The starting design is a nanobody against the enamine deaminase RidA from Microbacteriaceae. Its CDR3 loop lies across a helical patch and the neighbouring loops, supported by CDR1, CDR2 and the framework. All structures and changes in binding described here are predictions, not measurements.

Target: MTTLTIGPDRQAIVTTLWTPFYESSGVPAAIRDGDVLRATGHTGEDEDLTFSADAAHQIRRTFVNLGGTLQEAGFAWADVVELRSFHVGLRDQAEALQAIADEFLGRPLPAWTAVGVPELWDEGSVVEMSCTAVRRGR

Starting binder: DVQLVESGGGVVQPGGSLRLSCVASGYLSNFNVLGWYRQAPGKEREKVAHITRDGSTGYADSAKGRFTISRDESKNTVYLQMNSLRPEDTAAYYCRAAVYRFGREYWGQGTLVTVSS

In silico complex, binder last:
């Protein structure tokens, strides 16, 4: 895992998972600016970078992958104040999405926008999430 | 552009061993995951093994205990050591390299493995 200082109290978070992509694209896993973290969209690949045909499995993997970035940046799920999620087939995912989100986020949930989309970048990808986290006052 | 070239396939008797090699045109550290897949005639391609950048490995149930994935960074090569080969291991074997985000995966052309007496 690499963090890069990019200004006073500002870092680019480049996890082990994110390192090859960052080196080719310049897009980090997240930006930390003081006590605020803004995470790039994460998708639901398994460790071998394949997508399960089971949407619930991808939802869980998306939380796990994004959670890895939170943890490496020194943030917890309880610090998340805004979640944005993008879904291919959102209505078919809704029950699983709620159940799995409850395992990670706790109540009350963060400010959350979930939208259905025609496709995500990778063939077979059906869930992508980004978030903002704030740890001040913890 | 990334090129992957497999070699080491051939005909072997049941119980025999083979080592497959896959040479990448660039550094192995440019990829999150390297792996081996196989496809028997009339069947879908299936994962055999993978290795991550940090050295973690995973195997299909059919390969566990018999096959070992490894890599040599200095030679830009990933290996599949196949022991105790069975007729059902007969397939074309393909090397895969993948990067997290935006569908960056690359495949070799394959090397044939035939297990028969």
């Amino acid at each position: 895992m690499t963090t890069l200082t990019i200004g006073p109290d500002r870092q680019a978070i480049v996890t082990t998972l994110w390192t090859p992509f960052y080196e080719s694209s310049g897009v980090p896993a997240a930006i930390r600016d003081g006590d605020v973290l803004r995470a790039t969209g994460h998708t639901g690949e398994d460790e071998d970078l394949t997508f399960s045909a089971d949407a619930a499995h991808q939802i869980r993997r998306t939380f796990v992958n994004l959670g890895g970035t939170l943890q490496e940046a020194g943030f917890a799920w309880a610090d998340v104040v805004e979640l944005r999620s993008f879904h291919v087939g959102l209505r078919d995912q809704a029950e699983a999405l709620q159940a799995i989100a409850d395992e990670f986020l706790g109540r009350p949930l963060p400010a959350w926008t979930a939208v259905g989309v025609p496709e995500l970048w990778d063939e077979g990808s059906v869930v992508e999430m980004s978030c903002t986290a704030v740890r001040r006052g913890r | 552009d990334v090129q992957l070239v497999e070699s080491g396939g051939g005909v072997v008797q049941p119980g025999g061993s083979l080592r497959l090699s896959c040479v990448a045109s660039g550094y192995l550290s440019n990829f999150n995951v390297l792996g081996w897949y196989r496809q028997a005639p009339g069947k879908e391609r299936e994962k055999v093994a993978h290795i991550t950048r940090d050295g973690s490995t995973g195997y299909a149930d059919s390969a566990k205990g018999r096959f070992t994935i490894s890599r040599d960074e200095s030679k830009n090569t990933v290996y599949l050591q196949m022991n105790s080969l069975r007729p059902e291991d007969t397939a074309a074997y393909y090397c895969r390299a993948a990067v997290y985000r935006f569908g960056r995966e690359y495949w070799g052309q394959g090397t044939l493995v035939t297990v028969s007496s």

Numbering runs sequentially along each chain, not by an antibody scheme. Binder residues 98 to 102 cover the target's hydrophobic Leu17, Trp18, Pro20, Phe21, Leu49 and Trp121. The binder's Lys47 and Arg101 form salt bridges with target Asp48 and Glu128, respectively. Each variant is made from, and compared with, the best design so far, called the parent sequence.

Problem 1. Binder Tyr100 touches target Leu17, Trp18, Glu45 and Leu49 and hydrogen-bonds to Thr43's backbone, while Gly103's backbone bonds to target Asp122. What follows from Tyr100 to Met with Gly103 to Asp?

Solution. Computed binding goes up, and both replacements are kept. Met100 trades target Thr43 and Glu45 for Phe21, and Asp103 adds a hydrogen bond to target Glu123's backbone, despite the like charge of Asp122. A flexible nonpolar residue may suit position 100, though neither replacement is tested alone here.

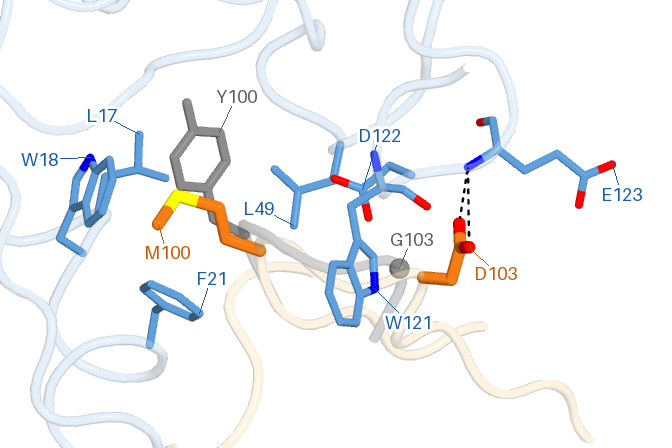
Tyr100 to Met and Gly103 to Asp near target Phe21 and Asp122, with old side chains gray, new ones orange and target residues blue. These views use one predicted model apiece and draw its polar contacts as dashes; the text counts only contacts that most of the models share.

Problem 2. Met100 lies on the hydrophobic patch. Arg101 touches target Trp18 and Phe21 and bonds to Gly41's backbone and Glu128, and Arg104 hydrogen-bonds to target Ser24. How do Met100 to Ile, Arg101 to Lys and Arg104 to Asn fare?

Solution. They raise computed binding and enter the parent sequence. Ile100 and Lys101 keep the same partners, while Asn104 only grazes target Phe21, so the contacts leave the gain unexplained.

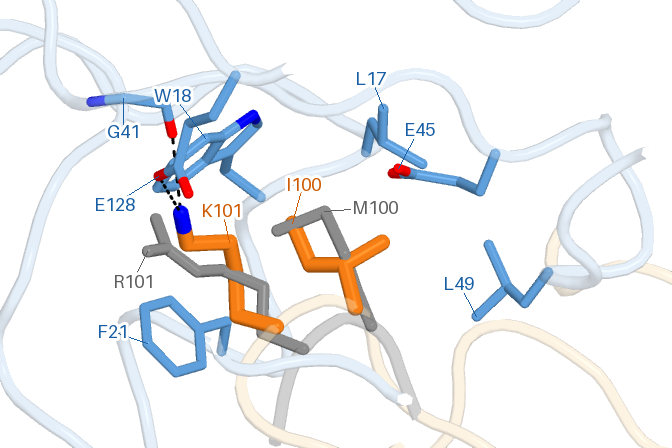
Met100 to Ile and Arg101 to Lys beside target Trp18, Phe21 and Glu128.

Problem 3. Asn32 hydrogen-bonds to target Leu17's backbone and touches Pro20 and Leu49. Val33 rests against target Asp48 and Leu49, and Lys101 pairs with target Glu128. What about Asn32 to Tyr, Val33 to Met and Lys101 to Gln?

Solution. Computed binding drops sharply. The variant cannot be placed reliably, so crowding by larger side chains and the missing positive charge are only possible causes.

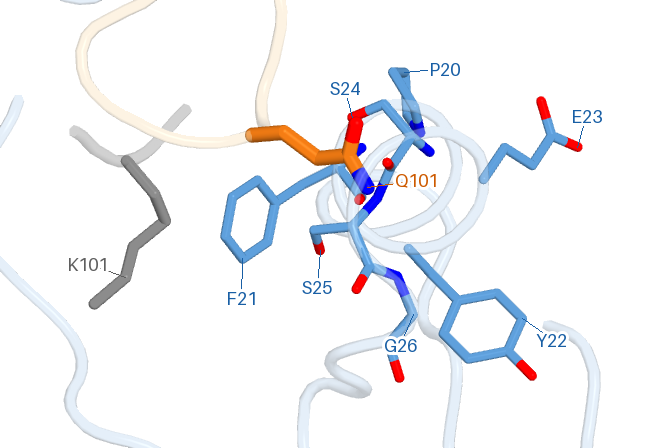
Lys101 to Gln, overlaid on the parent's pose, near target Pro20 through Gly26.

Problem 4. Asn104 grazes target Phe21. What does Asn104 to Ile do?

Solution. Computed binding goes far down, although Ile104 now lies against target Phe21. The contacts do not explain this, and added hydrophobic contact evidently guarantees nothing.

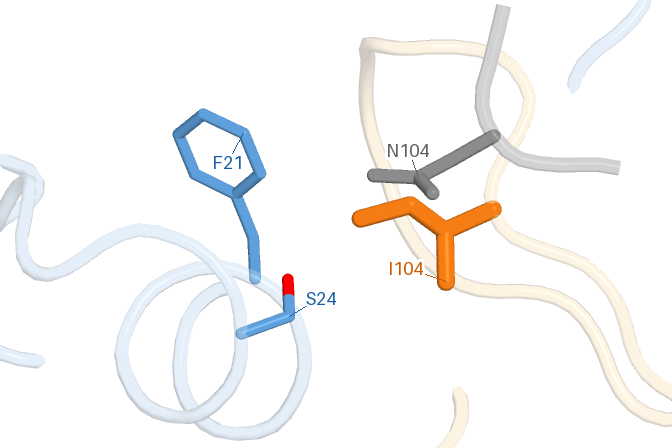
Asn104 to Ile near target Phe21 and Ser24.

Problem 5. Phe102 sits against target Phe21 and Trp121. How does Phe102 to Trp compare?

Solution. Computed binding rises, and Trp102 is carried forward. It keeps both aromatic partners and also reaches target Ser25 and Val27, while binder Asp103 gains contact with target Trp121. The larger ring probably fills this site more completely.

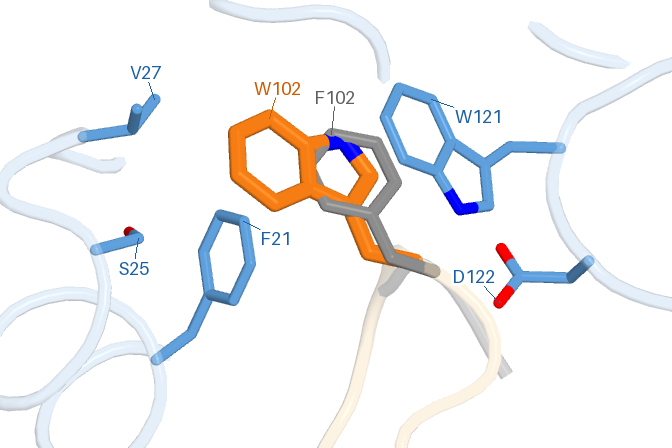
Phe102 to Trp among target Phe21, Ser25, Val27 and Trp121.

Problem 6. Ser29 and Phe31 brush target Pro20, and Ala98 touches target Leu49. What comes of Ser29 to Asp, Phe31 to Asn and Ala98 to Pro?

Solution. The result is a large fall in computed binding. Asp29 has no stable partner, Asn31 meets target Thr16, and Pro98 stays on target Leu49. Binder Asn32 loses its contacts as Tyr27 and Leu28 gain some, suggesting that CDR1 shifts.

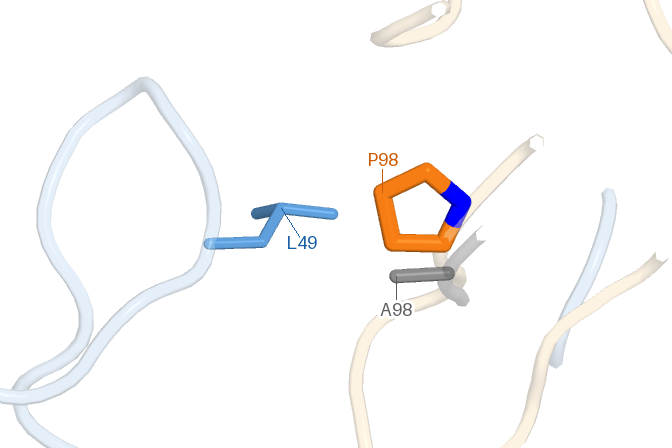
Ala98 to Pro beside target Leu49.

Problem 7. Val33 touches target Asp48 and Leu49, Arg53 touches target Pro20, and Lys101 bonds to target Gly41 and Glu128. What happens with Val33 to Phe, Arg53 to Leu and Lys101 to His?

Solution. Computed binding goes down steeply. Phe33 and Leu53 keep the old partners, but His101 exchanges both bonds for one to target Thr43. Binder Lys47 and His50 also leave target Asp48. The lost salt bridges are a plausible cause.

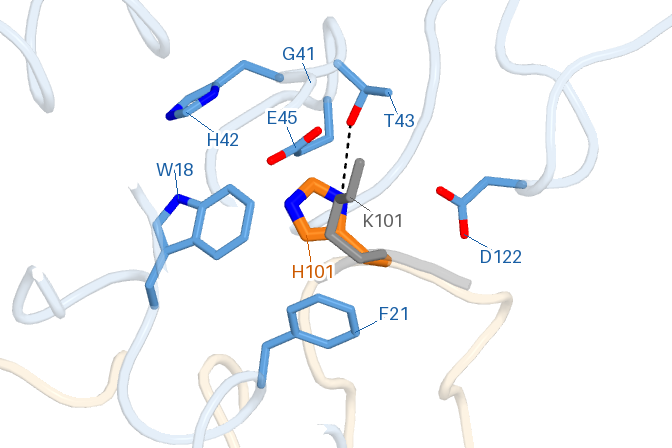
Lys101 to His near target Trp18, Gly41 and Thr43.

Problem 8. Asp103 touches target Trp121 and Asp122 and bonds to Glu123's backbone. What does the reversal, Asp103 to Gly, do?

Solution. Computed binding is about level, and Asp103 stays. Gly103 retains only its backbone bond to target Asp122. Aspartate's extra contacts may be offset by charge repulsion, which hints that position 100 mattered more in the first variant.

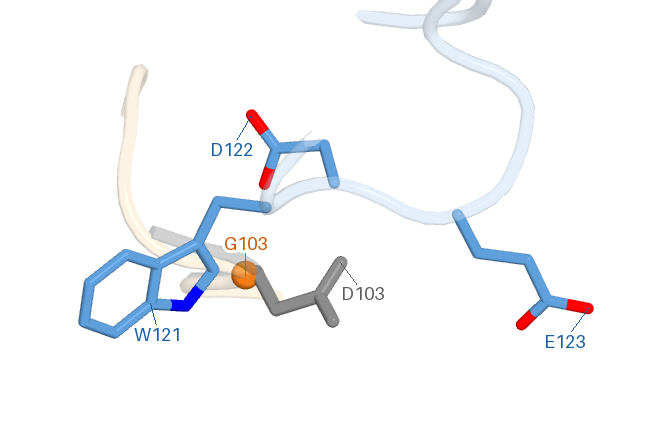
Asp103 to Gly beside target Trp121, Asp122 and Glu123.

Problem 9. Ile100 and Lys101 both touch target Trp18 and Phe21, and the lysine also holds Gly41 and Glu128. How do Ile100 to Tyr and Lys101 to Gly fare?

Solution. They lower computed binding greatly. Tyr100 swaps target Phe21 for Glu45, and Gly101 merely skims target Phe21 and Asp122. Losing lysine's packing and charge probably matters, though tyrosine may contribute.

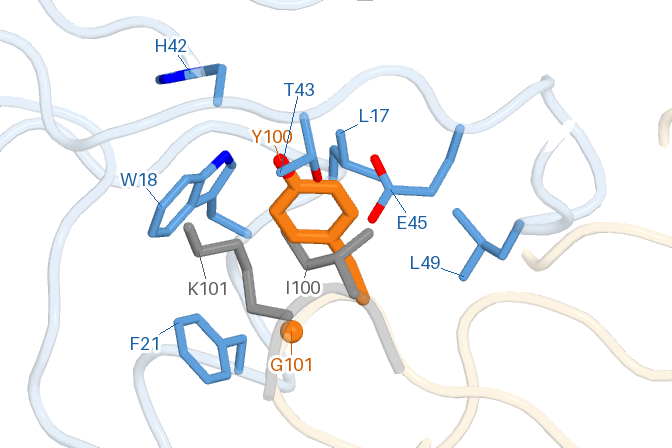
Ile100 to Tyr and Lys101 to Gly near target Trp18, Phe21 and Glu45.

Problem 10. Phe31 brushes target Pro20, while Asn32 and Asp103 bond to the target backbone at Leu17 and Glu123, respectively. What follows from Phe31 to Leu, Asn32 to Asp and Asp103 to Glu?

Solution. Computed binding falls a long way. Leu31 remains peripheral, Asp32 loses the hydrogen bond, and Glu103 lies near the negative charges of target Asp122 and Glu123. Aspartate's lack of an amide donor and the added repulsion could both count.

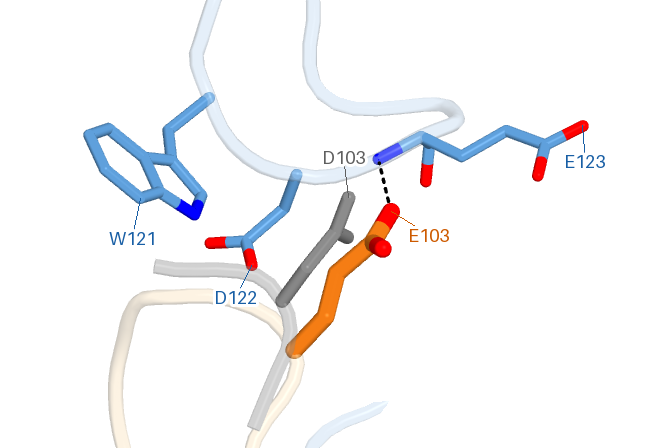
Asp103 to Glu beside target Trp121, Asp122 and Glu123.

Problem 11. Ser29 only just reaches target Pro20. What does Ser29 to Lys do?

Solution. Computed binding hardly moves, and Ser29 stays. Lys29 is similarly marginal, probably too far out to matter.

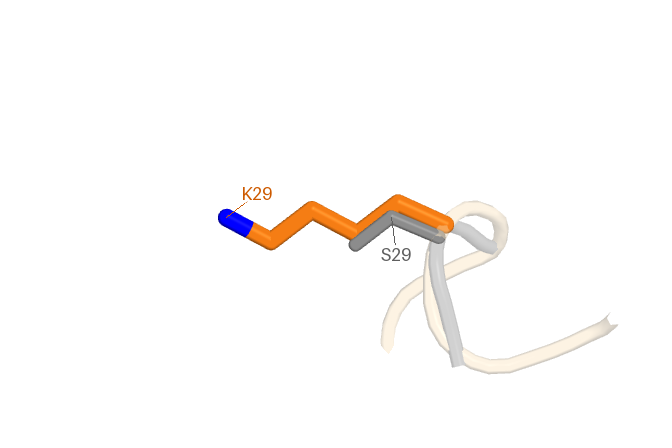
Ser29 to Lys, with no target residue close enough to draw.

Problem 12. Phe31 skims target Pro20, and Asn32 engages target Leu17, Pro20 and Leu49. What about Phe31 to Ile with Asn32 to Ser?

Solution. A steep drop in computed binding follows. Ile31 stays peripheral, and Ser32 keeps the bond to target Leu17 but loses Pro20 and Leu49. Asparagine's packing may matter, or Phe31 may support the loop's shape.

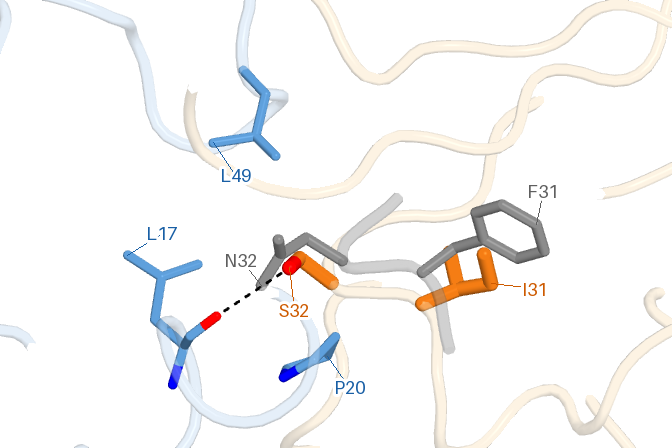
Phe31 to Ile and Asn32 to Ser near target Leu17, Pro20 and Leu49.

Problem 13. Arg53 touches target Pro20, Ala98 touches target Leu49, and Asp103 lies along target Trp121 through Glu123. How do Arg53 to Lys, Ala98 to Met and Asp103 to Ser compare?

Solution. Computed binding goes far down. Lys53 makes only faint contact, Met98 stays on target Leu49, and Ser103 bonds to target Trp121's backbone. Binder Arg96 loses its hydrogen bonds to the target, perhaps displaced by the bulkier methionine.

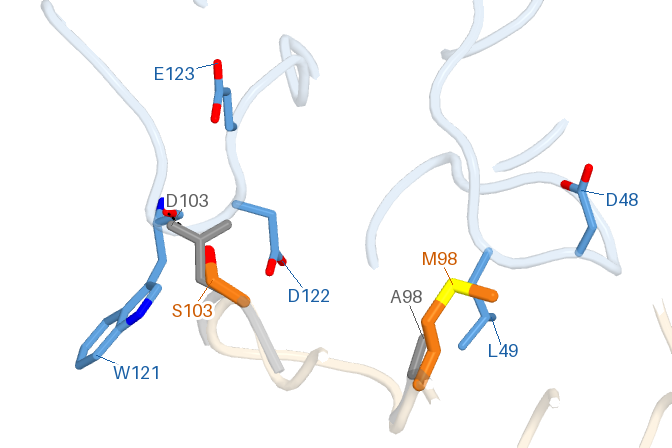
Ala98 to Met and Asp103 to Ser near target Asp48, Leu49 and Trp121.

Problem 14. His50 rests against target Asp48. What happens with His50 to Arg?

Solution. Computed binding goes down, even though Arg50 keeps that contact and adds a salt bridge to target Glu47. The contacts offer no explanation, though removing water from the charges may cost more than pairing returns.

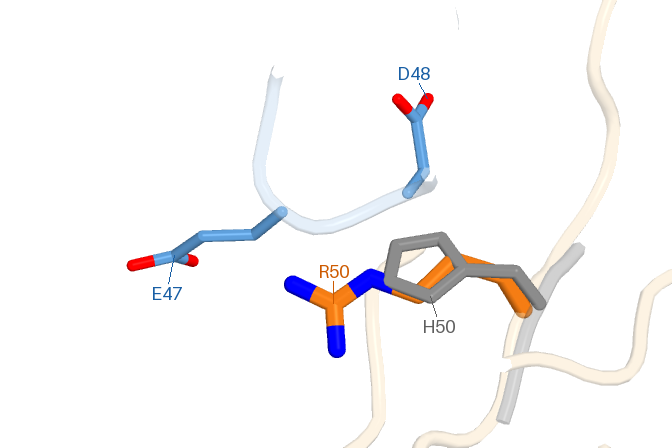
His50 to Arg beside target Glu47 and Asp48.

Problem 15. Arg96 hydrogen-bonds to the backbone of target Asp48 and Leu49. What does Arg96 to Tyr do?

Solution. It lowers computed binding. Tyr96 finds no lasting partner, and binder Ala98 loses target Leu49. Arginine's long reach and hydrogen-bond donors probably hold this target loop close.

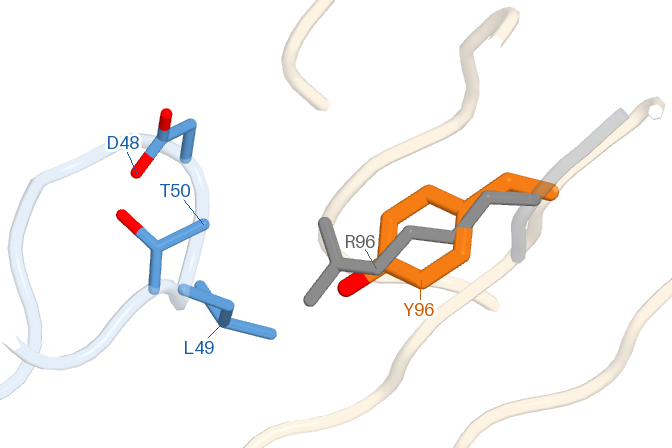
Arg96 to Tyr near target Asp48, Leu49 and Thr50.

The best design is the variant from Problem 5, carrying Ile100, Lys101, Trp102, Asp103 and Asn104. Its computed binding is far above the starting design's, and its interface is predicted with confidence.

Final binder: DVQLVESGGGVVQPGGSLRLSCVASGYLSNFNVLGWYRQAPGKEREKVAHITRDGSTGYADSAKGRFTISRDESKNTVYLQMNSLRPEDTAAYYCRAAVIKWDNEYWGQGTLVTVSS

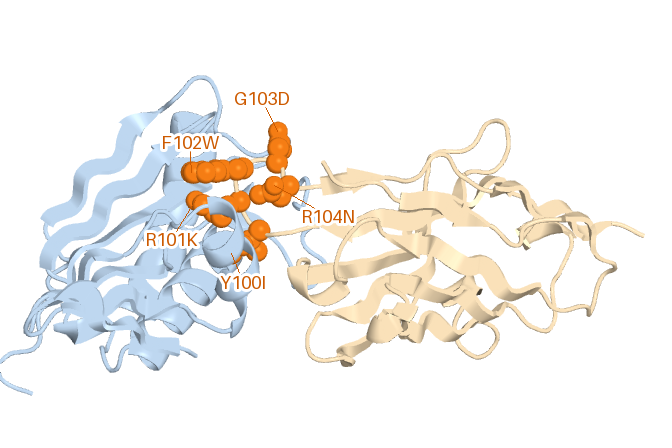
The final complex, with the target pale blue, the binder pale orange and side chains that differ from the start as orange spheres.

The predictions favor a binder whose CDR3 covers the target's hydrophobic patch, with an aliphatic residue at 100, a long positive side chain at 101 reaching target Glu128, and tryptophan at 102, the only gain shown by a single replacement. They also favor keeping Arg96 for its bonds to the target backbone and His50 against target Asp48. Combined replacements suggest, less directly, keeping Phe31, Asn32, Val33 and a small residue at 98. Position 29 tolerates lysine, and 103 tolerates glycine. The predictions disfavor isoleucine at 104 and arginine at 50 despite their new contacts, along with combinations that loosen Asn32 or remove the charge at 101.